# A nanobody against a DUF2795 domain, substitution by substitution

One arginine stood apart at this site, perched on a loop beside a surface otherwise built from helices. It belonged to our target, a DUF2795 domain-containing protein from Micrococcales, and the binder facing it was a nanobody of 116 residues.

The target sequence: MSTVHGAGGADPEATLAADLAGLRVALAEHPFPTRQDDLIAACIGRGVPARLCCRLSRLTRTREYASMAEVCADIVRVEEEAHALDG

The starting nanobody: QVQLVESGGGLVQPGGRLRLSCAASGFTFEIIRAQWYRQSPGTERELVAAISMGDGSADYGDSVKGRFTISRDNAKTTVYLEMNSLKPEDTATYYCSALDWGGKYWGRGTQVTVSS

In silico complex, binder last:
């Protein structure tokens, strides 16, 4: 099975990948372990696009993240839930 | 070149079991999350199970909870789906997907048919 990638733009999978790459860059120096509110504050302080902050705002408030890979895995989990609802 | 190759599909009777494997190769970065999806003709693709590769935490679709188990072997870069108590409604093509820092990738799928 293939998805349409040639058009660019609104492909949800490509958008997710770009957002993860953007967060990785923005939070490259961020100390771990961390929590959602510290991640959001760091991103606001760096002036990242609101879309990236929105990704972080959907994470579990109480979870402690040991690495950026864990943060990104949880962003993907949230996207999976949203995608399943859209069907 | 990134590749995901599924295997382990086949024909099985109701109540039976199967183990699917998804072998990953060609990734430049570590895989952060992997998934199994399934799709029957004329239906939308359904998330079956997902696993975070770092800590091994797993999530399941409601229809398979308690019957299916996702796991991984990071040393082999392989993801598994253990399918127990199979039902005719589990009949579908099962697709592996995975994300690294560069994008999301899909396998070609393996057929699972549950029929008496």
């Amino acid at each position: 099975m293939s998805t349409v990638h040639g058009a660019g733009g609104a492909d949800p999978e490509a958008t997710l990948a770009a957002d993860l790459a953007g967060l990785r860059v923005a939070l490259a120096e961020h100390p771990f372990p961390t929590r959602q509110d510290d991640l959001i504050a760091a991103c606001i302080g760096r002036g990242v696009p609101a879309r990236l902050c929105c990704r972080l705002s959907r994470l579990t408030r109480t979870r402690e993240y040991a690495s950026m890979a864990e943060v990104c895995a949880d962003i993907v989990r949230v996207e999976e839930e949203a995608h399943a609802l859209d069907g | 070149q990134v590749q995901l190759v599924e295997s382990g599909g086949g024909l099985v009777q109701p109540g039976g079991r199967l183990r699917l494997s998804c072998a990953a190769s060609g990734f430049t970065f570590e895989i952060i999350r992997a998934q199994w999806y399934r799709q029957s003709p004329g239906t939308e693709r359904e998330l079956v199970a997902a696993i975070s590769m770092g800590d091994g935490s797993a999530d399941y679709g409601d229809s398979v909870k308690g019957r299916f188990t996702i796991s991984r072997d990071n040393a082999k870069t392989t993801v598994y789906l253990e399918m127990n108590s199979l039902k005719p409604e589990d009949t579908a093509t099962y697709y592996c997907s995975a994300l690294d820092w560069g994008g999301k990738y899909w396998g070609r799928g393996t057929q699972v048919t549950v029929s008496s």

Residues were numbered sequentially along each chain, without an antibody numbering scheme. Every structure and every shift in binding came from computation, and none was checked by experiment.

At the outset, the nanobody's Asp55 formed a salt bridge with that loop arginine, Arg63, and its Arg33 formed another with the target's Glu80. Its Ile32, Leu99 and Trp101 rested on the helices. All substitutions were made in the nanobody, and each mutant was compared with its parent, the best design up to that point.

## 1. Positions 99 and 101

We began in CDR3 with leucine 99 to phenylalanine and tryptophan 101 to phenylalanine. The mutant was a better predicted binder and became the parent. Leu99 had reached only the target's Val76, whereas Phe99 also covered Leu16, Ala17 and Leu20. Phe101 kept the tryptophan's partners, and the binder's Lys104 gained a salt bridge to the target's Glu13. Fuller coverage of a hydrophobic patch was a plausible explanation, though neither substitution was tested alone.

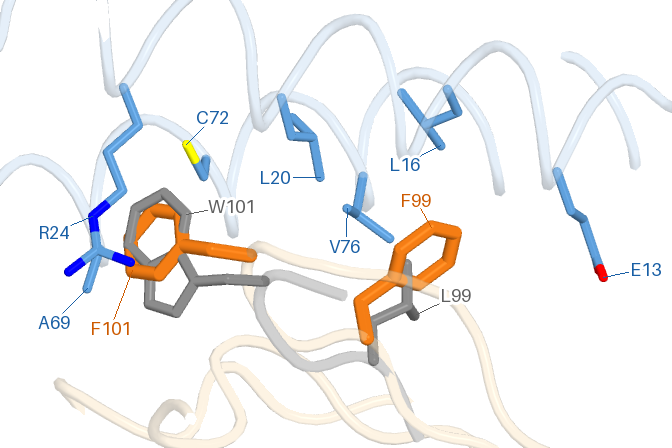
Leucine 99 and tryptophan 101 to phenylalanine, with old side chains in gray, new ones in orange, and target residues including Leu20, Arg24 and Val76 in blue. The close-ups each come from a single predicted structure, whose polar contacts are dashed; the text goes by what most predictions agree on, which may be fewer bonds.

## 2. Positions 52, 55 and 59

Serine 52 to lysine, aspartate 55 to threonine and aspartate 59 to glutamate, all in CDR2, gave a far poorer predicted binder. It could not be placed reliably on the target. Threonine lacked the charge to pair with the target's Arg63, and lysine brought length and positive charge where serine had grazed Ala73. Either might have contributed.

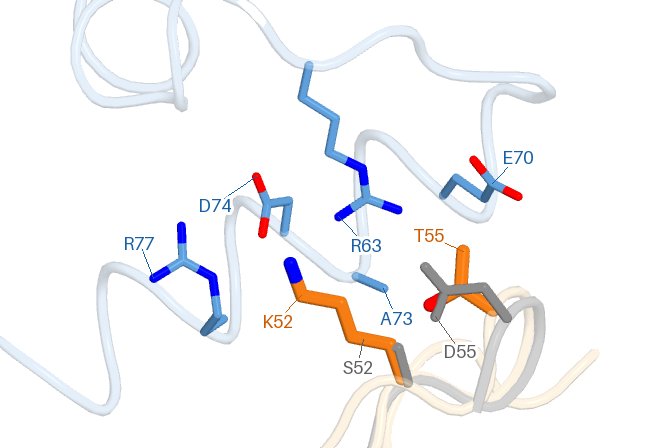
Aspartate 55 to threonine and serine 52 to lysine, overlaid on the parent's pose near target Arg63, Ala73 and Asp74.

## 3. Positions 33, 53 and 99

Next came arginine 33 to serine, methionine 53 to glycine and phenylalanine 99 to leucine. This was a much poorer predicted binder, with no dependable docking position. Met53 had made no consistent contact, so suspicion fell on losing the salt bridge to the target's Glu80 and the ring over its hydrophobic patch.

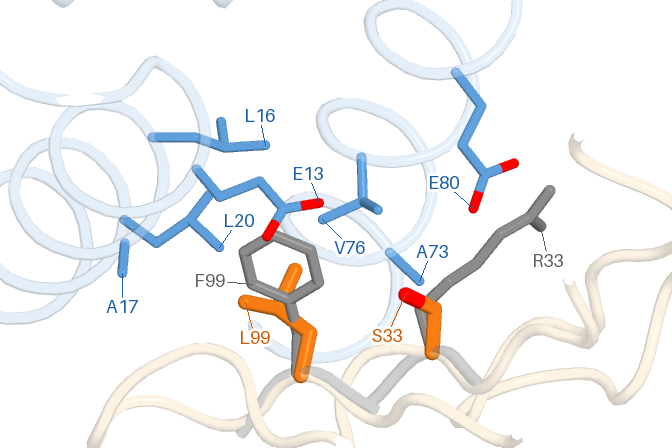
Phenylalanine 99 to leucine and arginine 33 to serine, overlaid on the parent's pose near target Leu20, Val76 and Glu80.

## 4. Position 54

Glycine 54 to proline, in CDR2, produced a better predicted binder, which we carried forward. Glycine had made no lasting contact, but the proline ring settled against the target's Ala69 and Glu70. It probably helped by adding packing surface, and perhaps by stiffening the loop.

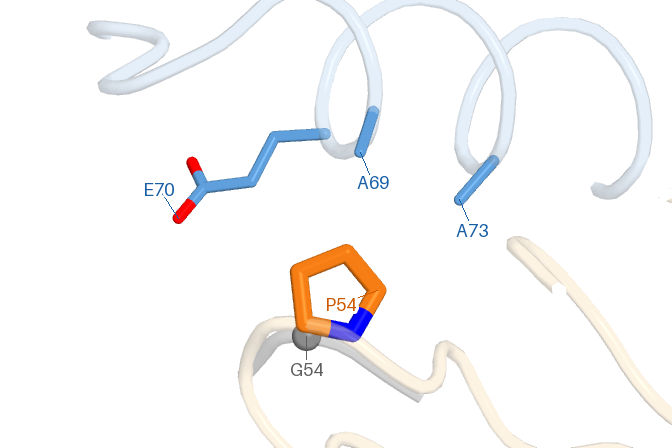
Glycine 54 to proline beside target Ala69, Glu70 and Ala73.

## 5. Position 52

With serine 52 to asparagine, the mutant was a poorer predicted binder. Asparagine sat more fully against the target's Ala73, and the binder's Arg33 added packing on Glu80, while its Phe99 lost Ala17. That mixed exchange did not clearly explain the result.

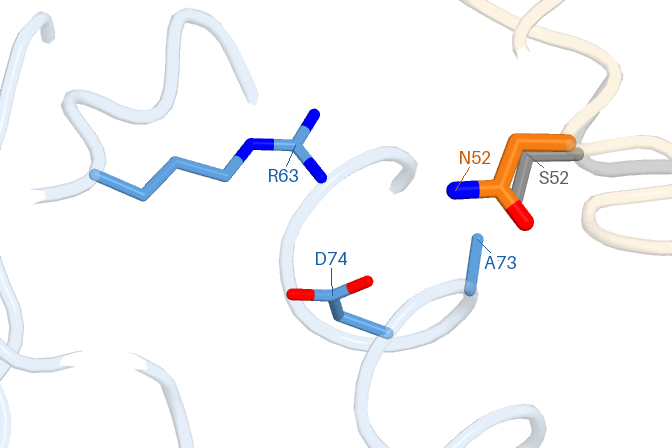
Serine 52 to asparagine near target Arg63, Ala73 and Asp74.

## 6. Positions 32, 52 and 102

Isoleucine 32 to leucine, serine 52 to asparagine and glycine 102 to asparagine together made a better predicted binder, and all three passed into the new parent. In CDR1, Leu32 kept the target's Ala69 and Cys72 and added Ala73, which the binder's Asn52 and Pro54 now also pressed against. Phe101 traded the target's Met68 and Ala69 for Leu20, while Asn102 only brushed Ala17. Since Asn52 alone had been unfavorable, the gain presumably came from its companions or from the combination.

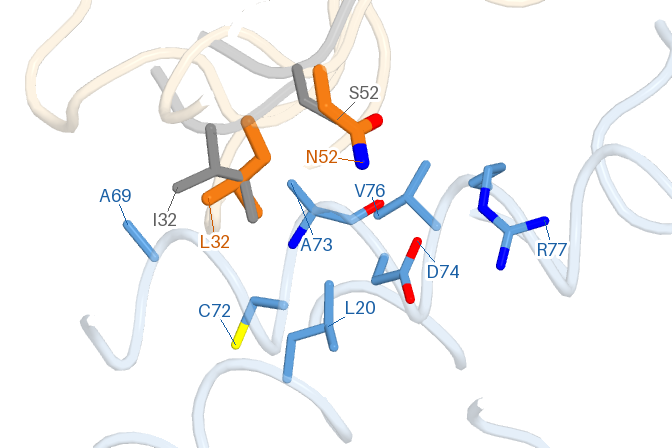
Isoleucine 32 to leucine and serine 52 to asparagine around target Ala69, Cys72 and Ala73.

## 7. Positions 32, 54 and 99

Leucine 32 to isoleucine, proline 54 to alanine and phenylalanine 99 to leucine yielded a far poorer predicted binder. Ile32 let go of the target's Ala69, Ala54 held no stable contact, and Leu99 retained only Leu16 and Val76. The binder's Asp55 also lost its bridge to Arg63. Thinner packing across all three CDRs apparently outweighed a new hydrogen bond from framework Trp106 to the target's Glu13.

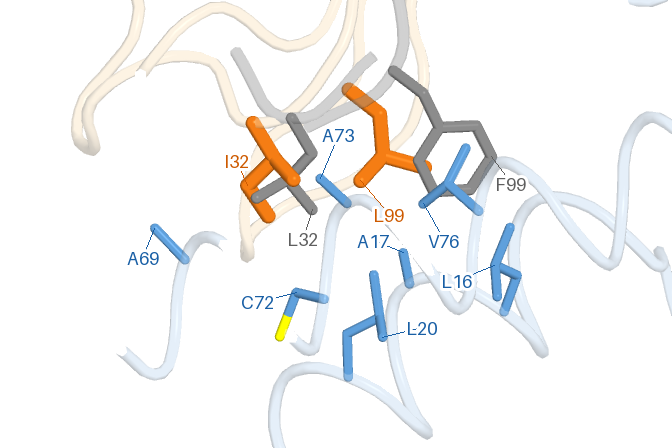
Phenylalanine 99 to leucine and leucine 32 to isoleucine near target Leu16, Leu20, Ala69 and Val76.

## 8. Position 52

Asparagine 52 to phenylalanine left us with a much poorer predicted binder and no trustworthy model of the complex. Asparagine had lain against the target's Ala73, near polar Asp74 and Arg77. An aromatic ring was probably too large there, consistent with the earlier lysine mutant.

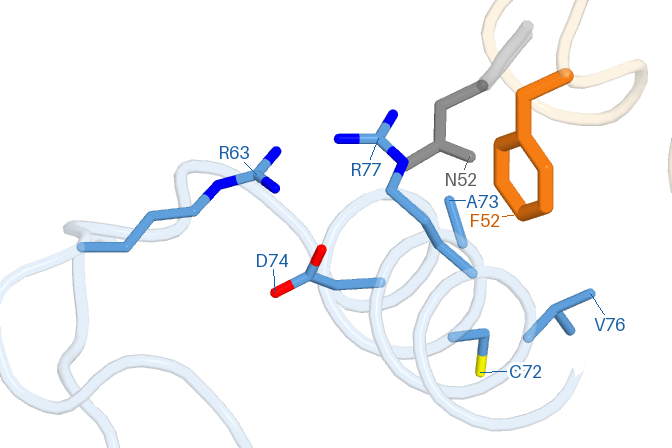
Asparagine 52 to phenylalanine near target Ala73, Asp74 and Arg77.

## 9. Position 55

The mutant carrying aspartate 55 to tyrosine was a far poorer predicted binder. Tyrosine packed against the target's Arg63 and Glu70 and hydrogen-bonded to Asp74, but the salt bridge to Arg63 was gone. The charge pair seemed worth more than these replacements, even though it put the aspartate near the like-charged Glu70.

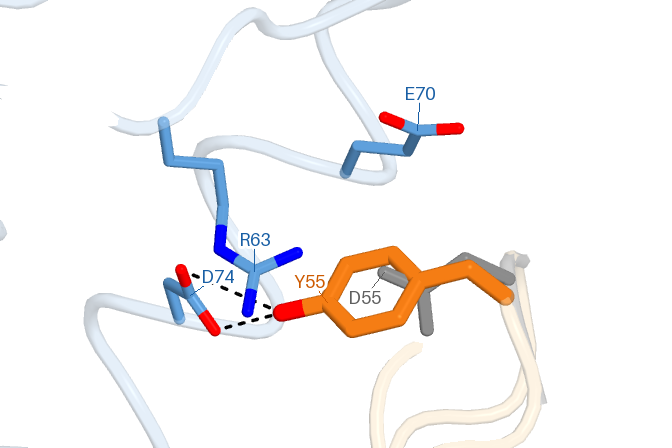
Aspartate 55 to tyrosine among target Arg63, Glu70 and Asp74.

## 10. Position 101

After phenylalanine 101 to serine, we had a poorer predicted binder. The ring had covered the target's Leu20, Arg24 and Cys72, while serine merely skimmed Ala17 and Arg24. The binder's Glu30 gained a salt bridge to Arg24, but its Phe29 lost that arginine and its Lys104 lost the bridge to Glu13. This spot appeared to need nonpolar bulk.

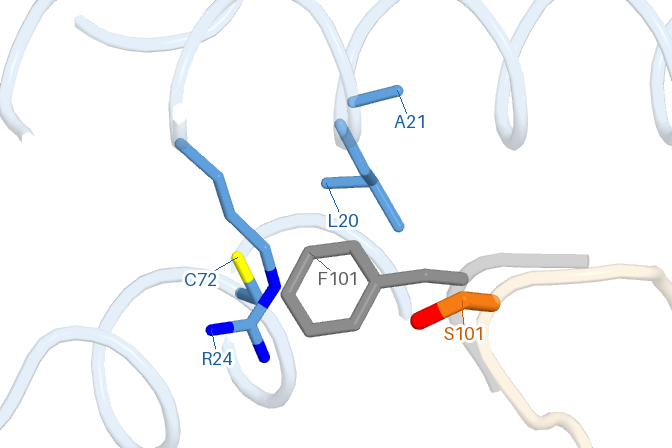
Phenylalanine 101 to serine near target Leu20, Arg24 and Cys72.

## 11. Position 100

Aspartate 100 to serine gave a comparable predicted binder, so the parent stayed. Both side chains only grazed the target's Ala17, which suggested that this CDR3 position contributed little directly. The neighboring Phe99 lost the target's Leu20 without evident cost.

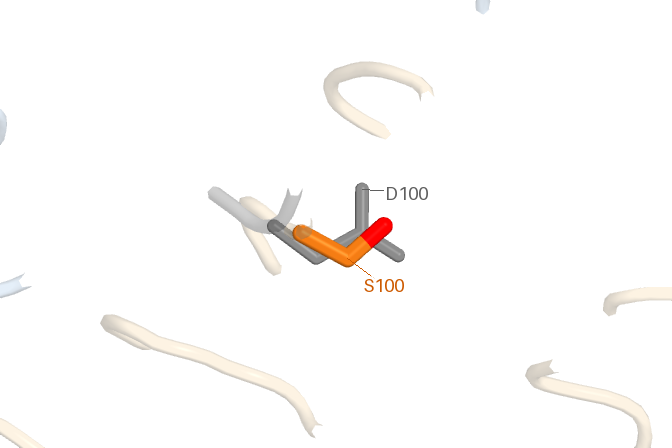
Aspartate 100 to serine, with no target residue close enough to be drawn.

## 12. Positions 30, 52 and 101

Combining glutamate 30 to isoleucine, asparagine 52 to serine and phenylalanine 101 to asparagine made a poorer predicted binder. Ile30 found no regular partner, and Ser52 loosened its contact with the target's Ala73. Asn101 hydrogen-bonded to Arg24 but abandoned Leu20 and Cys72. This echoed serine at 101, although the other substitutions may have shared the cost.

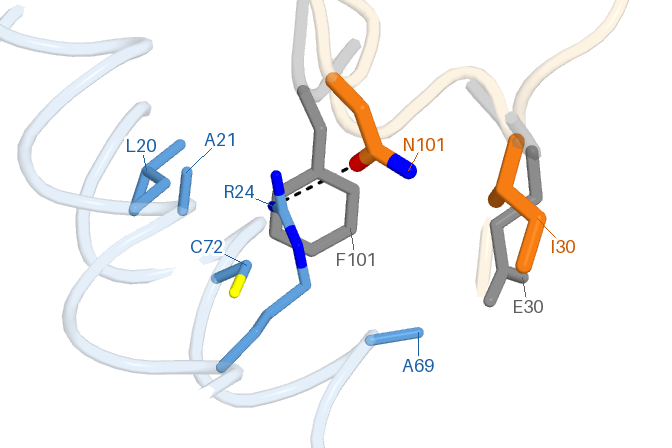
Phenylalanine 101 to asparagine and glutamate 30 to isoleucine near target Leu20, Arg24, Ala69 and Cys72.

## 13. Positions 32 and 99

What about leucine 32 to phenylalanine with phenylalanine 99 to leucine? That mutant was a poorer predicted binder. Phe32 kept the leucine's partners and reached the target's Leu20, but Leu99 shrank back to Val76 alone. A ring at 32 seemingly could not replace the coverage that the ring at 99 had supplied.

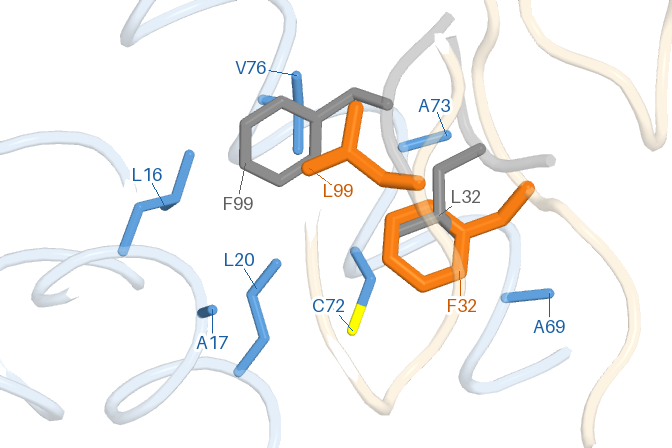
Leucine 32 to phenylalanine and phenylalanine 99 to leucine near target Leu20, Cys72 and Val76.

## 14. Positions 30 and 59

Glutamate 30 to aspartate and aspartate 59 to asparagine left an equally good predicted binder, or nearly so, and the parent was retained. Asp30 gave up a faint contact with the target's Ala69, and Asn59 removed a negative charge near Glu81. Both positions were probably too peripheral for these modest changes to matter.

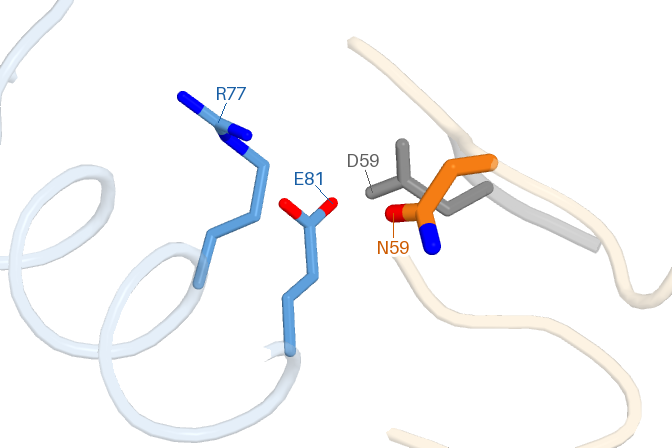
Aspartate 59 to asparagine beside target Arg77 and Glu81.

## 15. Positions 33 and 99

Arginine 33 to lysine plus phenylalanine 99 to arginine resulted in a far poorer predicted binder, whose placement was uncertain. Lysine kept the charge but lacked the broad, flat group that arginine had offered the target's Glu80. Arg99 brought a charge to the position facing Leu16, Leu20 and Val76, where burying it would likely have been costly. The two effects could not be separated.

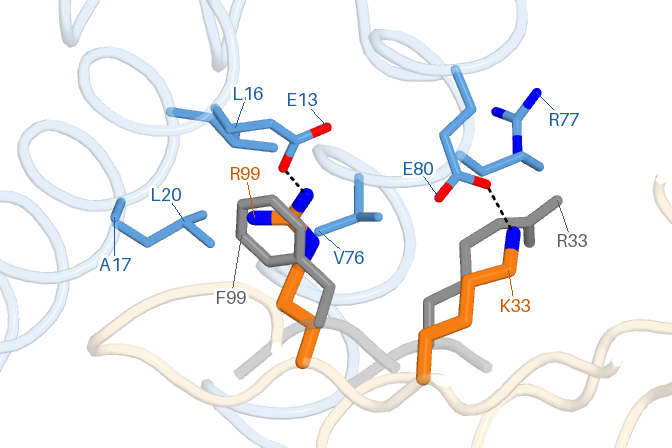
Phenylalanine 99 to arginine and arginine 33 to lysine near target Leu16, Leu20, Val76 and Glu80.

## 16. Position 32

Leucine 32 to methionine made a much poorer predicted binder. Methionine still touched the target's Ala69, Cys72 and Ala73, although the binder's Pro54, Asp55 and Phe99 each lost a packing partner. The flexible chain may have seated its neighbors less well, but the contacts hardly accounted for so large a drop.

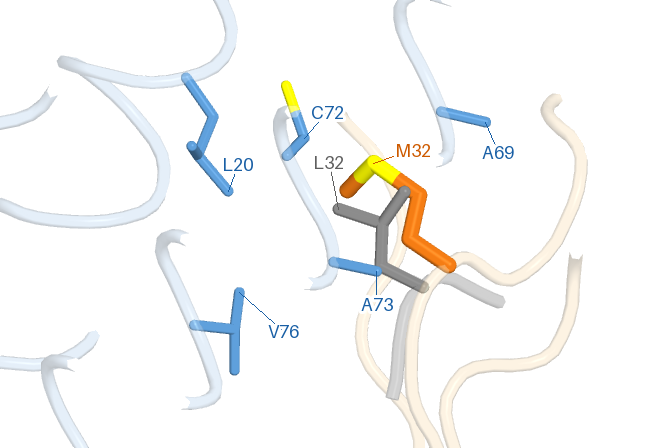
Leucine 32 to methionine against target Ala69, Cys72 and Ala73.

## 17. Positions 32 and 101

Pairing leucine 32 to methionine with phenylalanine 101 to leucine gave a poorer predicted binder. Met32 exchanged the target's Ala69 for Leu20, Leu101 lost Cys72, and the salt bridge from the binder's Lys104 to Glu13 disappeared. The decline was milder than with methionine alone, hinting that the two positions adjusted to each other in a shared space.

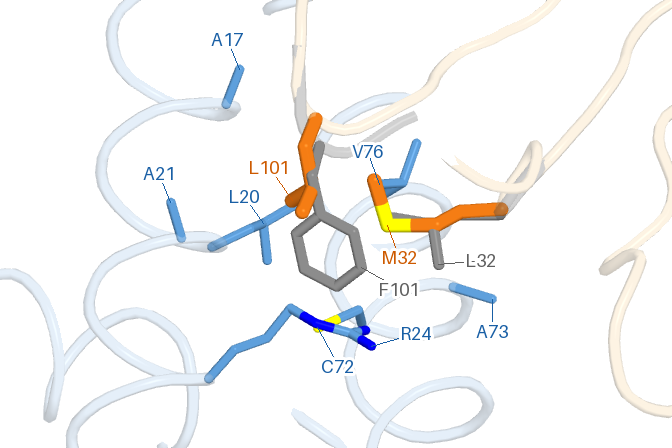
Leucine 32 to methionine and phenylalanine 101 to leucine around target Leu20, Arg24 and Cys72.

## 18. Positions 32 and 33

Leucine 32 to methionine with arginine 33 to aspartate was a far poorer predicted binder. No convincing bound arrangement emerged. Aspartate would have faced the target's Glu80 with a like charge in place of a salt bridge, but methionine alone had already been very costly, so charge reversal could not take all the blame.

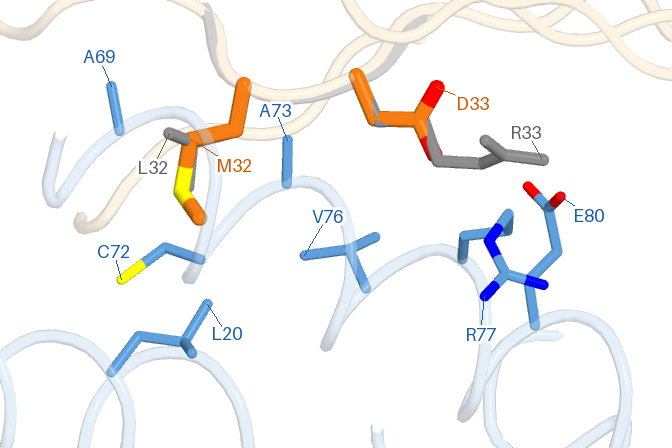
Leucine 32 to methionine and arginine 33 to aspartate, overlaid on the parent's pose near target Cys72, Val76 and Glu80.

## What the predictions favored

The best design overall was mutant 6, a far better predicted binder than the start, with a confidently modelled interface. It carried Leu32, Asn52, Pro54, Phe99, Phe101 and Asn102.

Its sequence: QVQLVESGGGLVQPGGRLRLSCAASGFTFEILRAQWYRQSPGTERELVAAINMPDGSADYGDSVKGRFTISRDNAKTTVYLEMNSLKPEDTATYYCSAFDFNGKYWGRGTQVTVSS

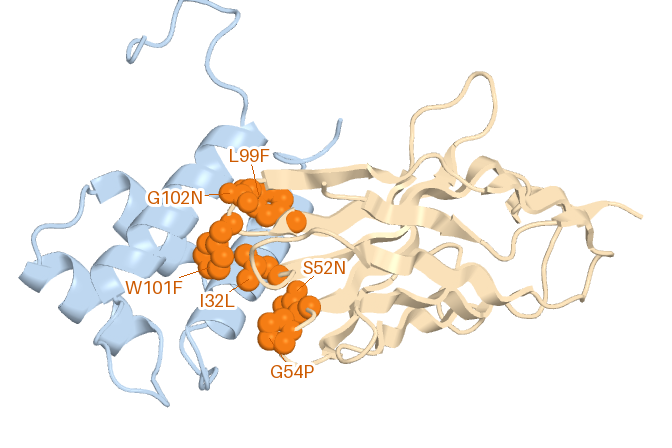
The final complex, with the target in pale blue, the binder in pale orange, and side chains that differ from the start as orange spheres.

The predictions favored a well-fitted hydrophobic center: phenylalanine at 99 over the target's Leu16, Leu20 and Val76, another at 101 against Leu20, Arg24 and Cys72, and leucine at 32 with proline at 54 around Ala69 and Ala73. Flanking it, they favored complementary charges, with the binder's Asp55 meeting Arg63, its Lys104 meeting Glu13, and its Arg33 meeting Glu80, helped by a hydrogen bond from its Gln35. The case for Phe99 and Arg33 rested on combined substitutions, and Lys104 and Gln35 were never varied.

Positions 30, 59 and 100 tolerated modest polar changes, while 52 suited a compact polar side chain. The choices to avoid, by these predictions, were bulk at 52, methionine at 32, small polar residues at 101, giving up the ring at 99, and sacrificing the salt bridges at 33 or 55.